Mutating a nanobody against a Lebetimonas STAS domain

The starting design is a 121-residue nanobody that sets all three of its CDR loops against helices and loops of its target, a STAS domain-containing protein from Lebetimonas. All structures and binding outcomes here are computed, with no experiment behind them.

Target sequence: MEVKVHNNTITIKGNITTIADAEQIINILHSINDKDIIIIKILESFALPSSIIGELLKLHDMGKKIVLEVRDPVLYELIDDLNLTKTFSVKRI

Starting nanobody: QVQLQESGGGLVQAGGSLRLSCAASRSLDGIYELNWYRQPPGMQRELVATIFKRGSTIYADSVKGRFTISRDRARNTVYLQMNSLKPEDTGVYYCNAVEIRPGRRSIENYWGQGTQVTVSS

A model of the two together, with the target as the first chain:
């Protein structure tokens, strides 16, 4: 897994497969918590660990606007199954 | 509440196979993800495999091609088929179920007690 941060945008390449991977992403989210809008681009992963979903929900409840950009249609369907596409302002890329 | 119980661990020679089972106390239909974790001796617990509600799967790179996660919806059971086992696969294997409740915006984790897998060289 490779993660890059530019301003308010987090770009995730590869699969999220370990607790350490999820913790890395969560730590990055905390490092940009001064932004009102957070954009997360998920380029290759077809799934998203629930720990990251939980952190995004927490940020949303704090008043942040979350924009989740998803390439893989299977991941989109998983997020849609949770009724979170509006909450995370999901965009298909 | 979901109660989880693992079984199927044991001692096996390198190159061998084991099938782990995780029986749930109720239907798993509302569960977002079902996971197998393992804790090698003296190490942190690590994710091994995930099966999501819609049936997609992910694997740790170290087990990809050797391990298969699956579920039997009728028996409320999750399986981990472990083939071509290596000594580094030794550890306690835990079943984990994750429920996401959108209305409450909460995530619930359920864990089993673990089952020991020992792979001898």
């Amino acid at each position: 897994m490779e993660v890059k941060v530019h301003n308010n945008t987090i770009t995730i390449k590869g699969n999220i497969t370990t607790i350490a991977d999820a913790e890395q992403i969560i730590n990055i989210l905390h490092s940009i918590n001064d932004k009102d809008i957070i954009i997360i681009k998920i380029l290759e992963s077809f799934a998203l660990p629930s720990s990251i979903i939980g952190e995004l929900l927490k940020l949303h409840d704090m008043g942040k606007k979350i924009v989740l950009e998803v390439r893989d249609p299977v991941l989109y369907e998983l997020i849609d199954d949770l009724n979170l596409t509006k909450t995370f302002s999901v965009k298909r890329i | 509440q979901v109660q989880l119980q693992e079984s199927g661990g044991g001692l096996v020679q390198a190159g061998g196979s084991l099938r782990l089972s995780c029986a749930a106390s109720r239907s798993l239909d509302g569960i977002y993800e079902l996971n197998w974790y393992r804790q090698p001796p003296g190490m942190q617990r690590e994710l091994v495999a995930t099966i999501f509600k819609r049936g997609s799967t992910i694997y740790a790179d170290s087990v990809k091609g050797r391990f298969t996660i699956s579920r039997d919806r009728a028996r409320n059971t999750v399986y981990l088929q472990m083939n071509s086992l290596k000594p580094e696969d030794t550890g306690v294997y835990y079943c984990n179920a994750v429920e996401i409740r959108p209305g409450r915006r909460s995530i619930e984790n359920y864990w089993g007690q673990g089952t020991q897998v020992t792979v001898s060289s």

Residues are numbered sequentially along each chain, not by an antibody scheme. CDR1 hydrogen-bonds to target L48 and S50. CDR2 covers target F46 to L48 and reaches the acidic E77 and D81, while CDR3 follows the target helix from S50 to D61. Each round mutates the template, meaning the best nanobody so far, and only mutations from an improved variant carry forward.

Round 1 tries T57V/V98Y. Binder T57 grazes target F46, and V98 rests on target S50. Can we order this variant without worrying about losing binding? No, predicted binding drops sharply, and no reliable pose emerges. Tyrosine may be too large for the space beside target S50, though T57V could contribute.

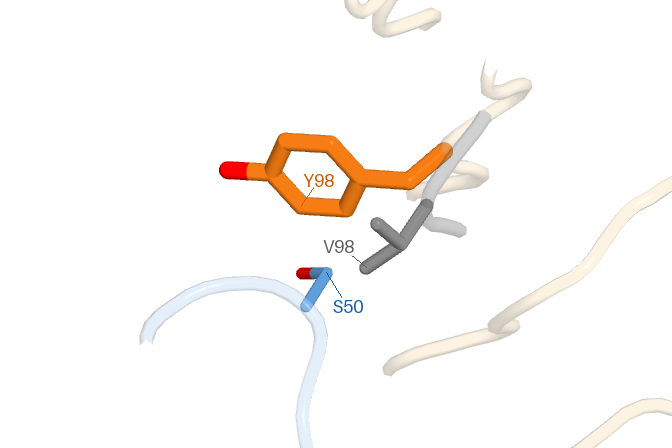
V98Y beside target S50, with the old side chain gray, the new one orange and the target blue. In every panel, a dashed line is a polar contact in that particular model; the text goes by what most predictions agree on, which may be fewer bonds.

Round 2 tries Y32Q/R105F. Binder Y32 hydrogen-bonds to the target's L48 backbone and nestles among its S50, I53, L78 and L82. Binder R105 hydrogen-bonds to target H60 and forms a salt bridge with D61. Is this a downgrade? Yes, a severe predicted downgrade, with no dependable placement. Glutamine can hydrogen-bond, but probably cannot replace a ring against that largely hydrophobic patch.

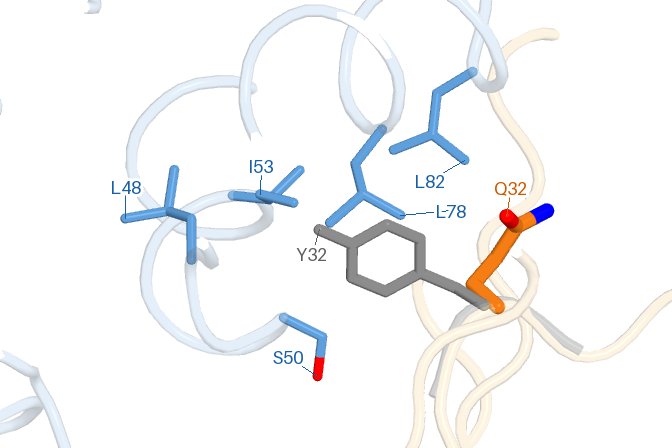
Y32Q laid onto the template's pose, with target L48, S50, I53, L78 and L82.

Round 3 tries E33S/V98R. Binder E33 hydrogen-bonds to both the backbone and side chain of target S50, which V98 also touches. Would binding get stronger? No, it is predicted to weaken greatly, leaving the pose uncertain. Serine is probably too short to keep those bonds, and arginine may crowd the same spot.

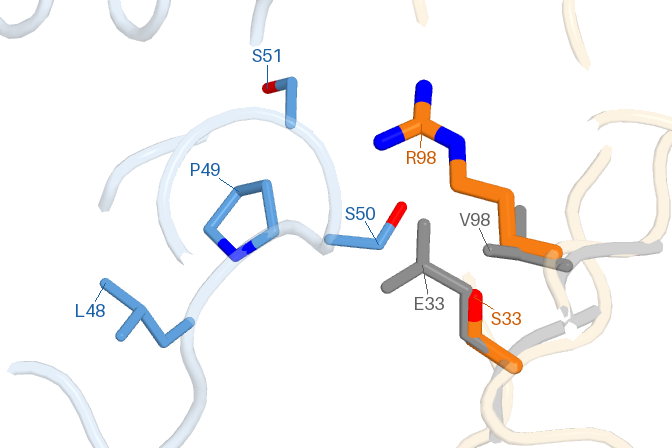
E33S/V98R laid onto the template's pose, with target L48 to S51.

Round 4 tries Y32S/F52W/I107P. Binder Y32 sits against target I53, L78 and L82, F52 against target A47, L48 and L78, and I107 against target G54. Does the variant enhance binding? No, computed binding falls steeply, without a convincing complex. Losing the tyrosine ring is a plausible cause, as are tryptophan's bulk and proline's constraint on the backbone.

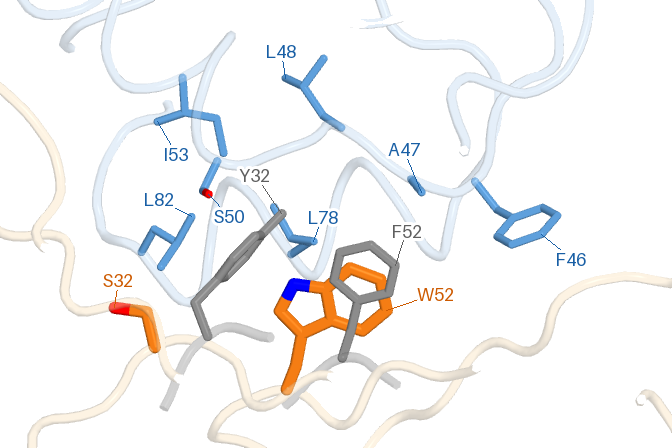
Y32S/F52W with target F46 to L48, S50, I53, L78 and L82.

Round 5 tries Y32E/Y59F/I100L. Binder Y32 and I100 share target I53 and L82, while Y59 brushes target T17. Does this reduce affinity? Yes, predicted affinity is far lower, and no pose can be trusted. Burying a carboxylate among hydrophobic side chains is likely costly, although the other mutations cannot be excluded.

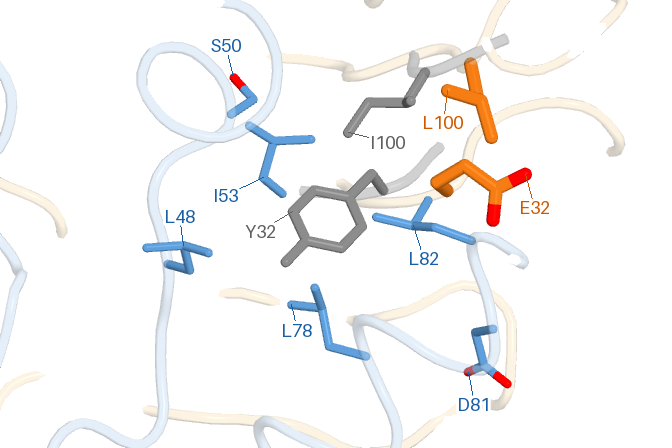
Y32E/I100L with target L48, S50, I53, L78, D81 and L82.

Round 6 tries R105L/I107T. Binder R105 makes polar bonds to target H60 and D61, and I107 lies on target G54. Is the change favorable? Yes, it is predicted to be, and the variant becomes the template. L105 leans on target H60 and D61, while T107 skims target S50, G54 and L57. The salt bridge appears dispensable, perhaps because water competes for such surface charges, but either mutation could supply the gain.

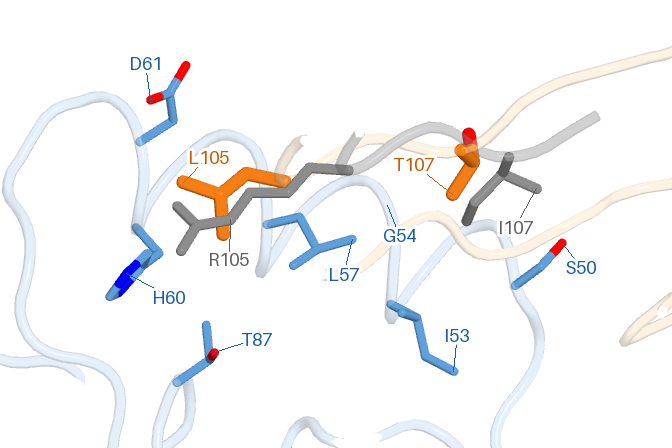
R105L/I107T with target residues including G54, L57, H60 and D61.

Round 7 tries F52L/I58L/I100V. In this template, F52 covers target A47 to P49, I58 meets target T17 and I19, and I100 meets target I53 and L82. Can we make these swaps without losing binding? Yes, predicted binding holds about steady, so the template stays. L52 keeps target A47, V100 keeps target L82, and L58 meets target T17 and T18. Binder Y59 gains a backbone hydrogen bond with target I19, possibly offsetting the packing lost at binder positions 52, 100 and 105.

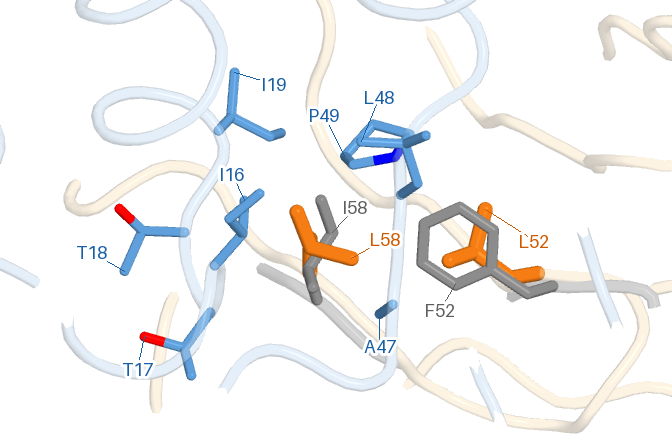
F52L/I58L with target I16 to I19 and A47 to P49.

Round 8 tries F52Y/R54M/V98Y. Binder F52 covers target A47 to P49, R54 pairs with target E77 and touches L78, and V98 meets target S50. Should this count as a downgrade? Yes, a large one in the prediction, with no settled pose. V98Y also appears in round 1, which suggests crowding, though losing the arginine's charge may matter too.

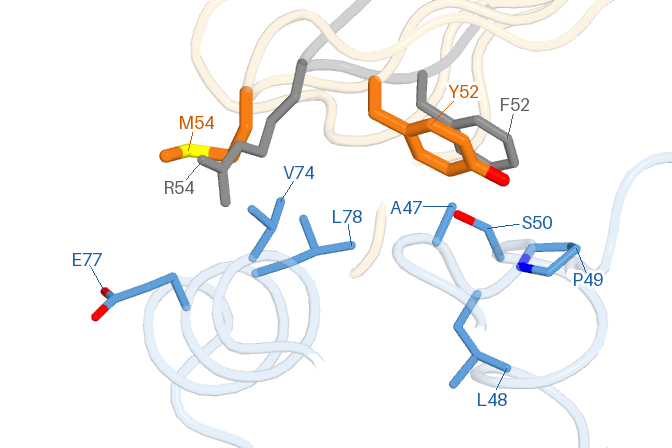
F52Y/R54M with target A47 to S50, V74, E77 and L78.

Round 9 tries V98L/P102F, at binder residues touching target S50 and L84 respectively. Would the nanobody bind more strongly? No, modelled binding is much weaker. L98 still meets target S50, and F102 moves to target N83. The binder gains contacts at target T17 and T18, but its I100 leaves target I53 and its L105 leaves target H60 and D61. The larger side chains may pry CDR3 from the helix.

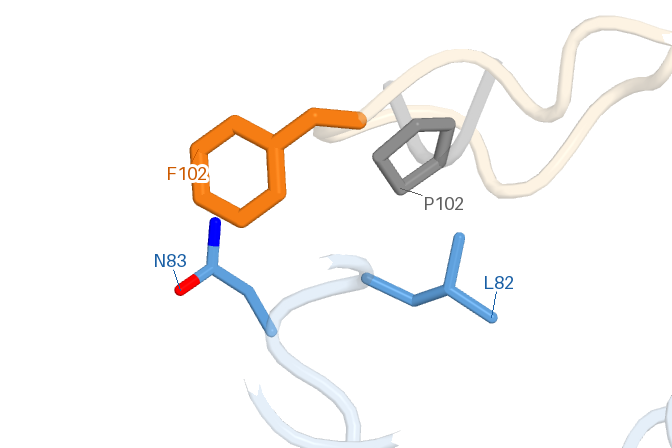
P102F near target L82 and N83, with the old binder laid onto the new pose.

Round 10 tries E33I/F52M. Binder E33 hydrogen-bonds to target S50, and F52 lies over target A47 to P49. Does this pair enhance binding? No, it greatly reduces predicted binding and gives no credible pose. An isoleucine side chain cannot hydrogen-bond, so, as in round 3, losing glutamate's hold on target S50 is a likely cause.

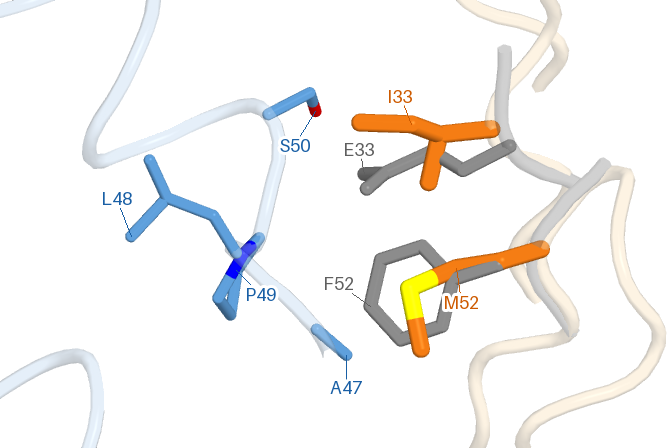
E33I/F52M laid onto the template's pose, with target A47 to S50.

Round 11 tries F52T/S106T. Binder F52 spans target A47 to P49, while S106 just reaches target L57. Does affinity fall? Yes, computed affinity falls a long way, and the placement becomes unreliable. Small, polar threonine may cover that target loop poorly, and branching near the backbone could disturb either CDR.

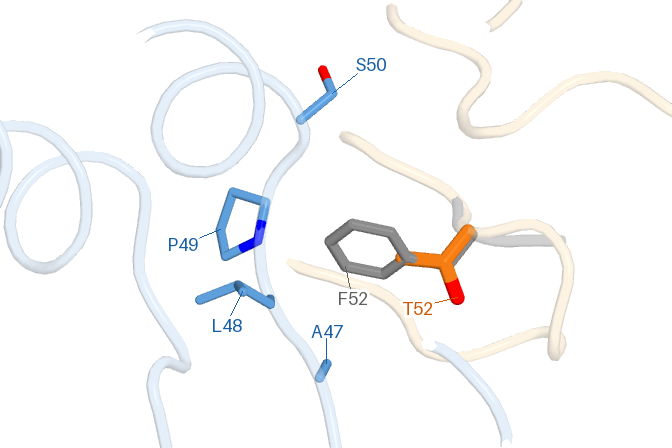
F52T laid onto the template's pose, with target A47 to S50.

Round 12 tries V98G/S106F. Binder V98 rests on target S50, and S106 grazes target L57. Is this favorable for binding? No, the prediction is unfavorable. Neither new residue holds a lasting target contact. Binder I100 now reaches target S50, while L105 loses target H60, suggesting that CDR3 rearranges around the gap glycine leaves.

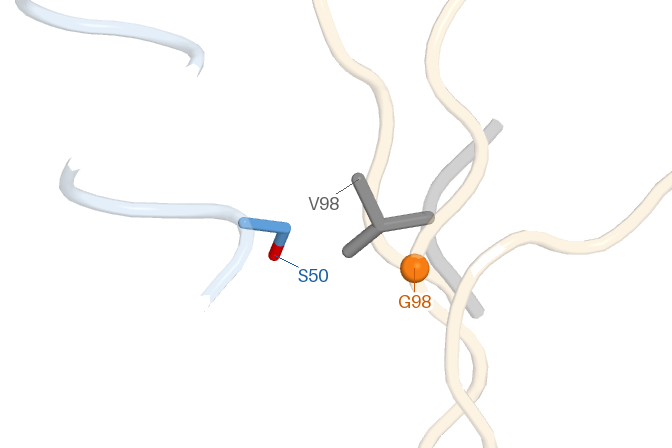
V98G beside target S50.

Round 13 tries F52L/S56I/L105G. Binder F52 covers target A47 to P49, S56 meets target F46, and L105 meets target H60 and D61. Can we order it and expect to keep binding? No, binding is predicted to drop. I56 contacts target F46 and A47, but L52 only skims its loop and G105 merely brushes target L57. Since F52L is tolerated in round 7, removing the side chain at 105 is a reasonable suspect.

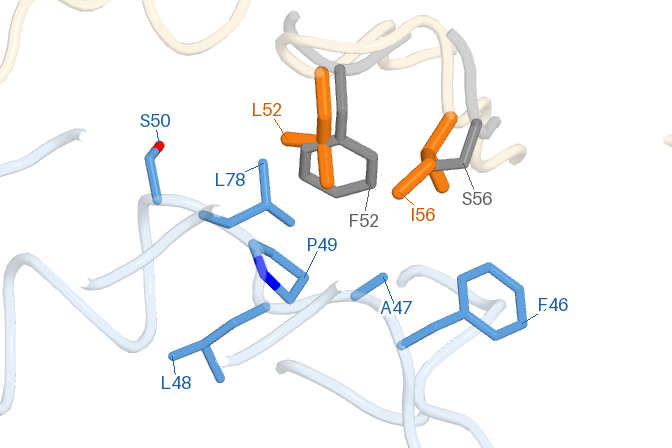
F52L/S56I with target F46 to S50 and L78.

Round 14 tries L34V/I58L. Binder L34 has no stable target contact, and I58 touches target T17 and I19. Is this a step down? No, it is a predicted upgrade and becomes the template. V34 stays off the interface, while L58 meets target T17, T18 and P49. The backbone hydrogen bond between binder Y59 and target I19 appears, as in round 7. Leucine may help the backbones approach, though L34V could also contribute.

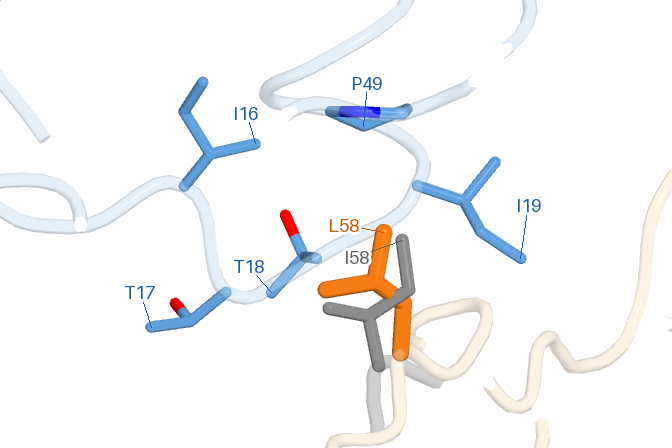
I58L with target I16 to I19 and P49.

Round 15 tries R54F/E108L. Binder R54 now hydrogen-bonds to the target's V74 backbone, touches its L78 and pairs with its D81, while binder E108 makes no lasting contact. Would binding strengthen? No, it is expected to weaken. F54 lies against target E77, L78 and D81, and L108 stays clear. Binder K53 takes over the salt bridge, and L105 shifts from target H60 and D61 to L57. A nonpolar ring probably suits this acidic patch less well than arginine.

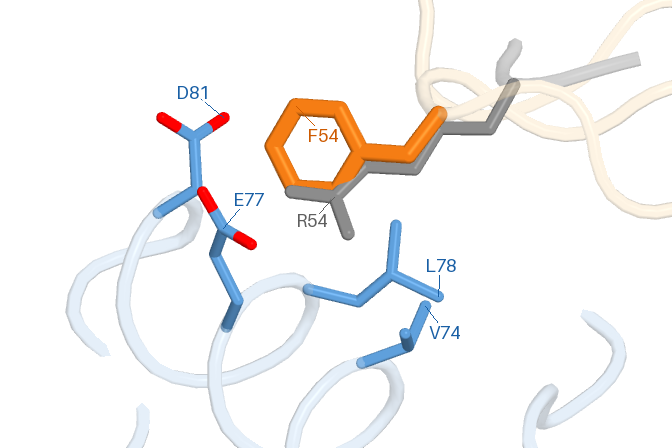
R54F with target V74, E77, L78 and D81.

Round 16 tries F52L/G103R. Binder F52 covers target A47 to P49, and G103 has no regular target partner. Does the variant enhance binding? Yes, predicted binding improves, and both mutations join the template. L52 rests on target A47 alone, and R103 finds no stable contact. The contacts do not explain the gain.

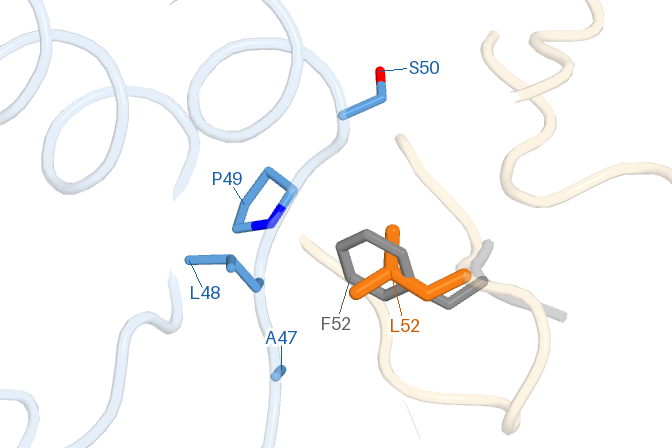
F52L with target A47 to S50.

Round 17 tries L52F/P102V, at binder residues touching target A47 and L84 respectively. Does this lower affinity? Yes, modelled affinity drops sharply. F52 regains target L48 and P49, and V102 keeps target L84, but binder R54 and Y59 lose their hydrogen bonds to the target backbone. Earlier templates tolerate phenylalanine, so losing proline's rigidity may be the larger problem.

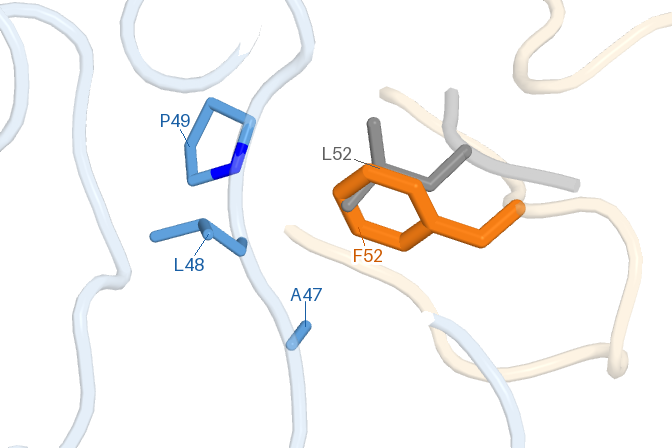
L52F with target A47, L48 and P49.

Round 18 tries L58I/V98T. Binder L58 meets target T17, T18 and P49, and V98 meets target S50. Is the change favorable? No, it is predicted to be strongly unfavorable. Both positions keep their partners, and I58 adds target I19, yet binder R54 loses target V74 and L78. Threonine is close to valine in shape, so its polarity may be the cost, although the reversal at 58 could share the blame.

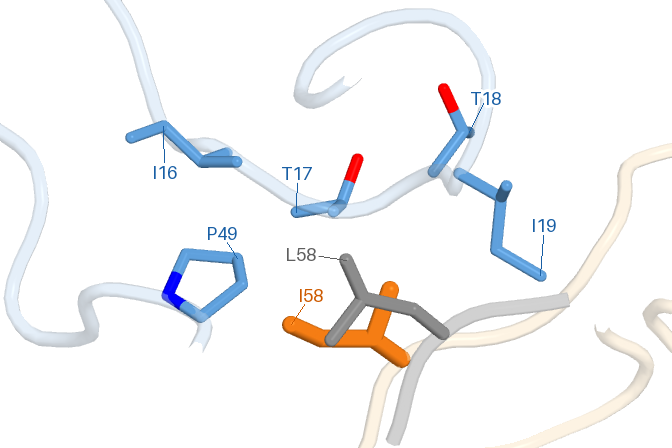
L58I with target I16 to I19 and P49.

Round 19 tries K53I/S56T/N109H. Binder S56 lightly touches target F46 and A47, while K53 and N109 have no consistent target contact. Can we order this one without fear of losing binding? Yes, binding is predicted to improve, and it becomes the template. T56 settles on target A47 as L52 leaves it, binder I53 grazes target L78, and H109 stays clear. Added nonpolar surface in CDR2 may help, but no mutation is tested alone.

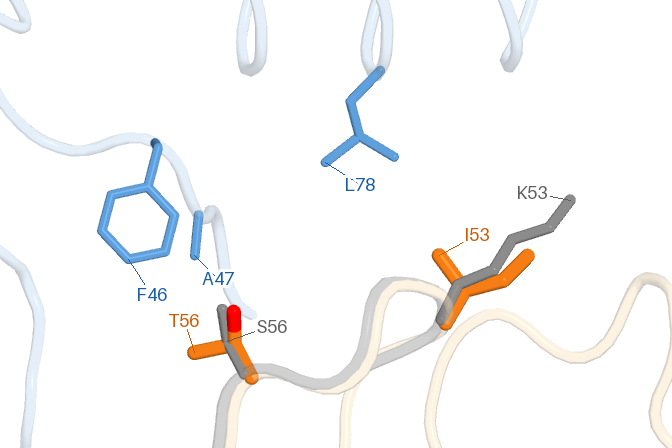
K53I/S56T with target F46, A47 and L78.

The round 19 variant is the best design overall, with a confidently modelled interface and far better predicted binding than the start. It carries L34V/F52L/K53I/S56T/I58L/G103R/R105L/I107T/N109H.

Final nanobody: QVQLQESGGGLVQAGGSLRLSCAASRSLDGIYEVNWYRQPPGMQRELVATILIRGTTLYADSVKGRFTISRDRARNTVYLQMNSLKPEDTGVYYCNAVEIRPRRLSTEHYWGQGTQVTVSS

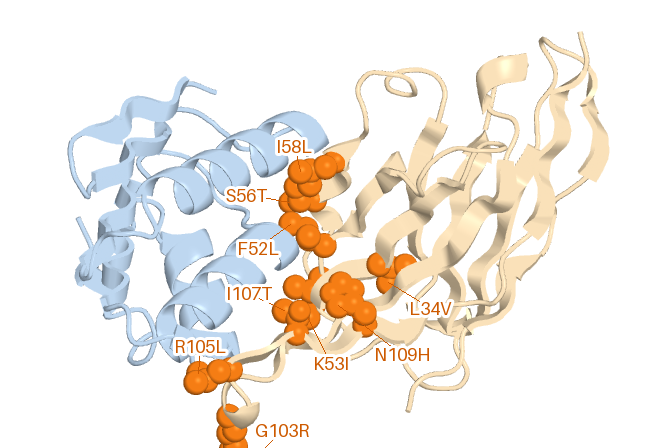
The final complex, with the target pale blue, the binder pale orange and side chains that differ from the start as orange spheres.

What does this target want from a binder? Because every round combines mutations, the lessons for single positions are inferences. At the center, the predictions favor keeping binder Y32, whose ring meets target I53, L78 and L82, along with E33 to hydrogen-bond to target S50 and a compact, nonpolar V98 beside it. Every variant that changes one of these fares worse.

Around that center, the predictions favor R54 against the target's acidic helix, L58 with the neighboring Y59 backbone bond to target I19, and modestly sized L52 and T56 over the target's A47 to P49 loop. In CDR3 they favor an aliphatic residue at 100 against target L82, proline at 102 by target N83 and L84, and leucine at 105 against target H60 and D61. They argue against removing the ring at binder position 32 or the carboxylate at 33, making 54 nonpolar, cutting 105 to glycine, or making 98 larger, smaller or more polar.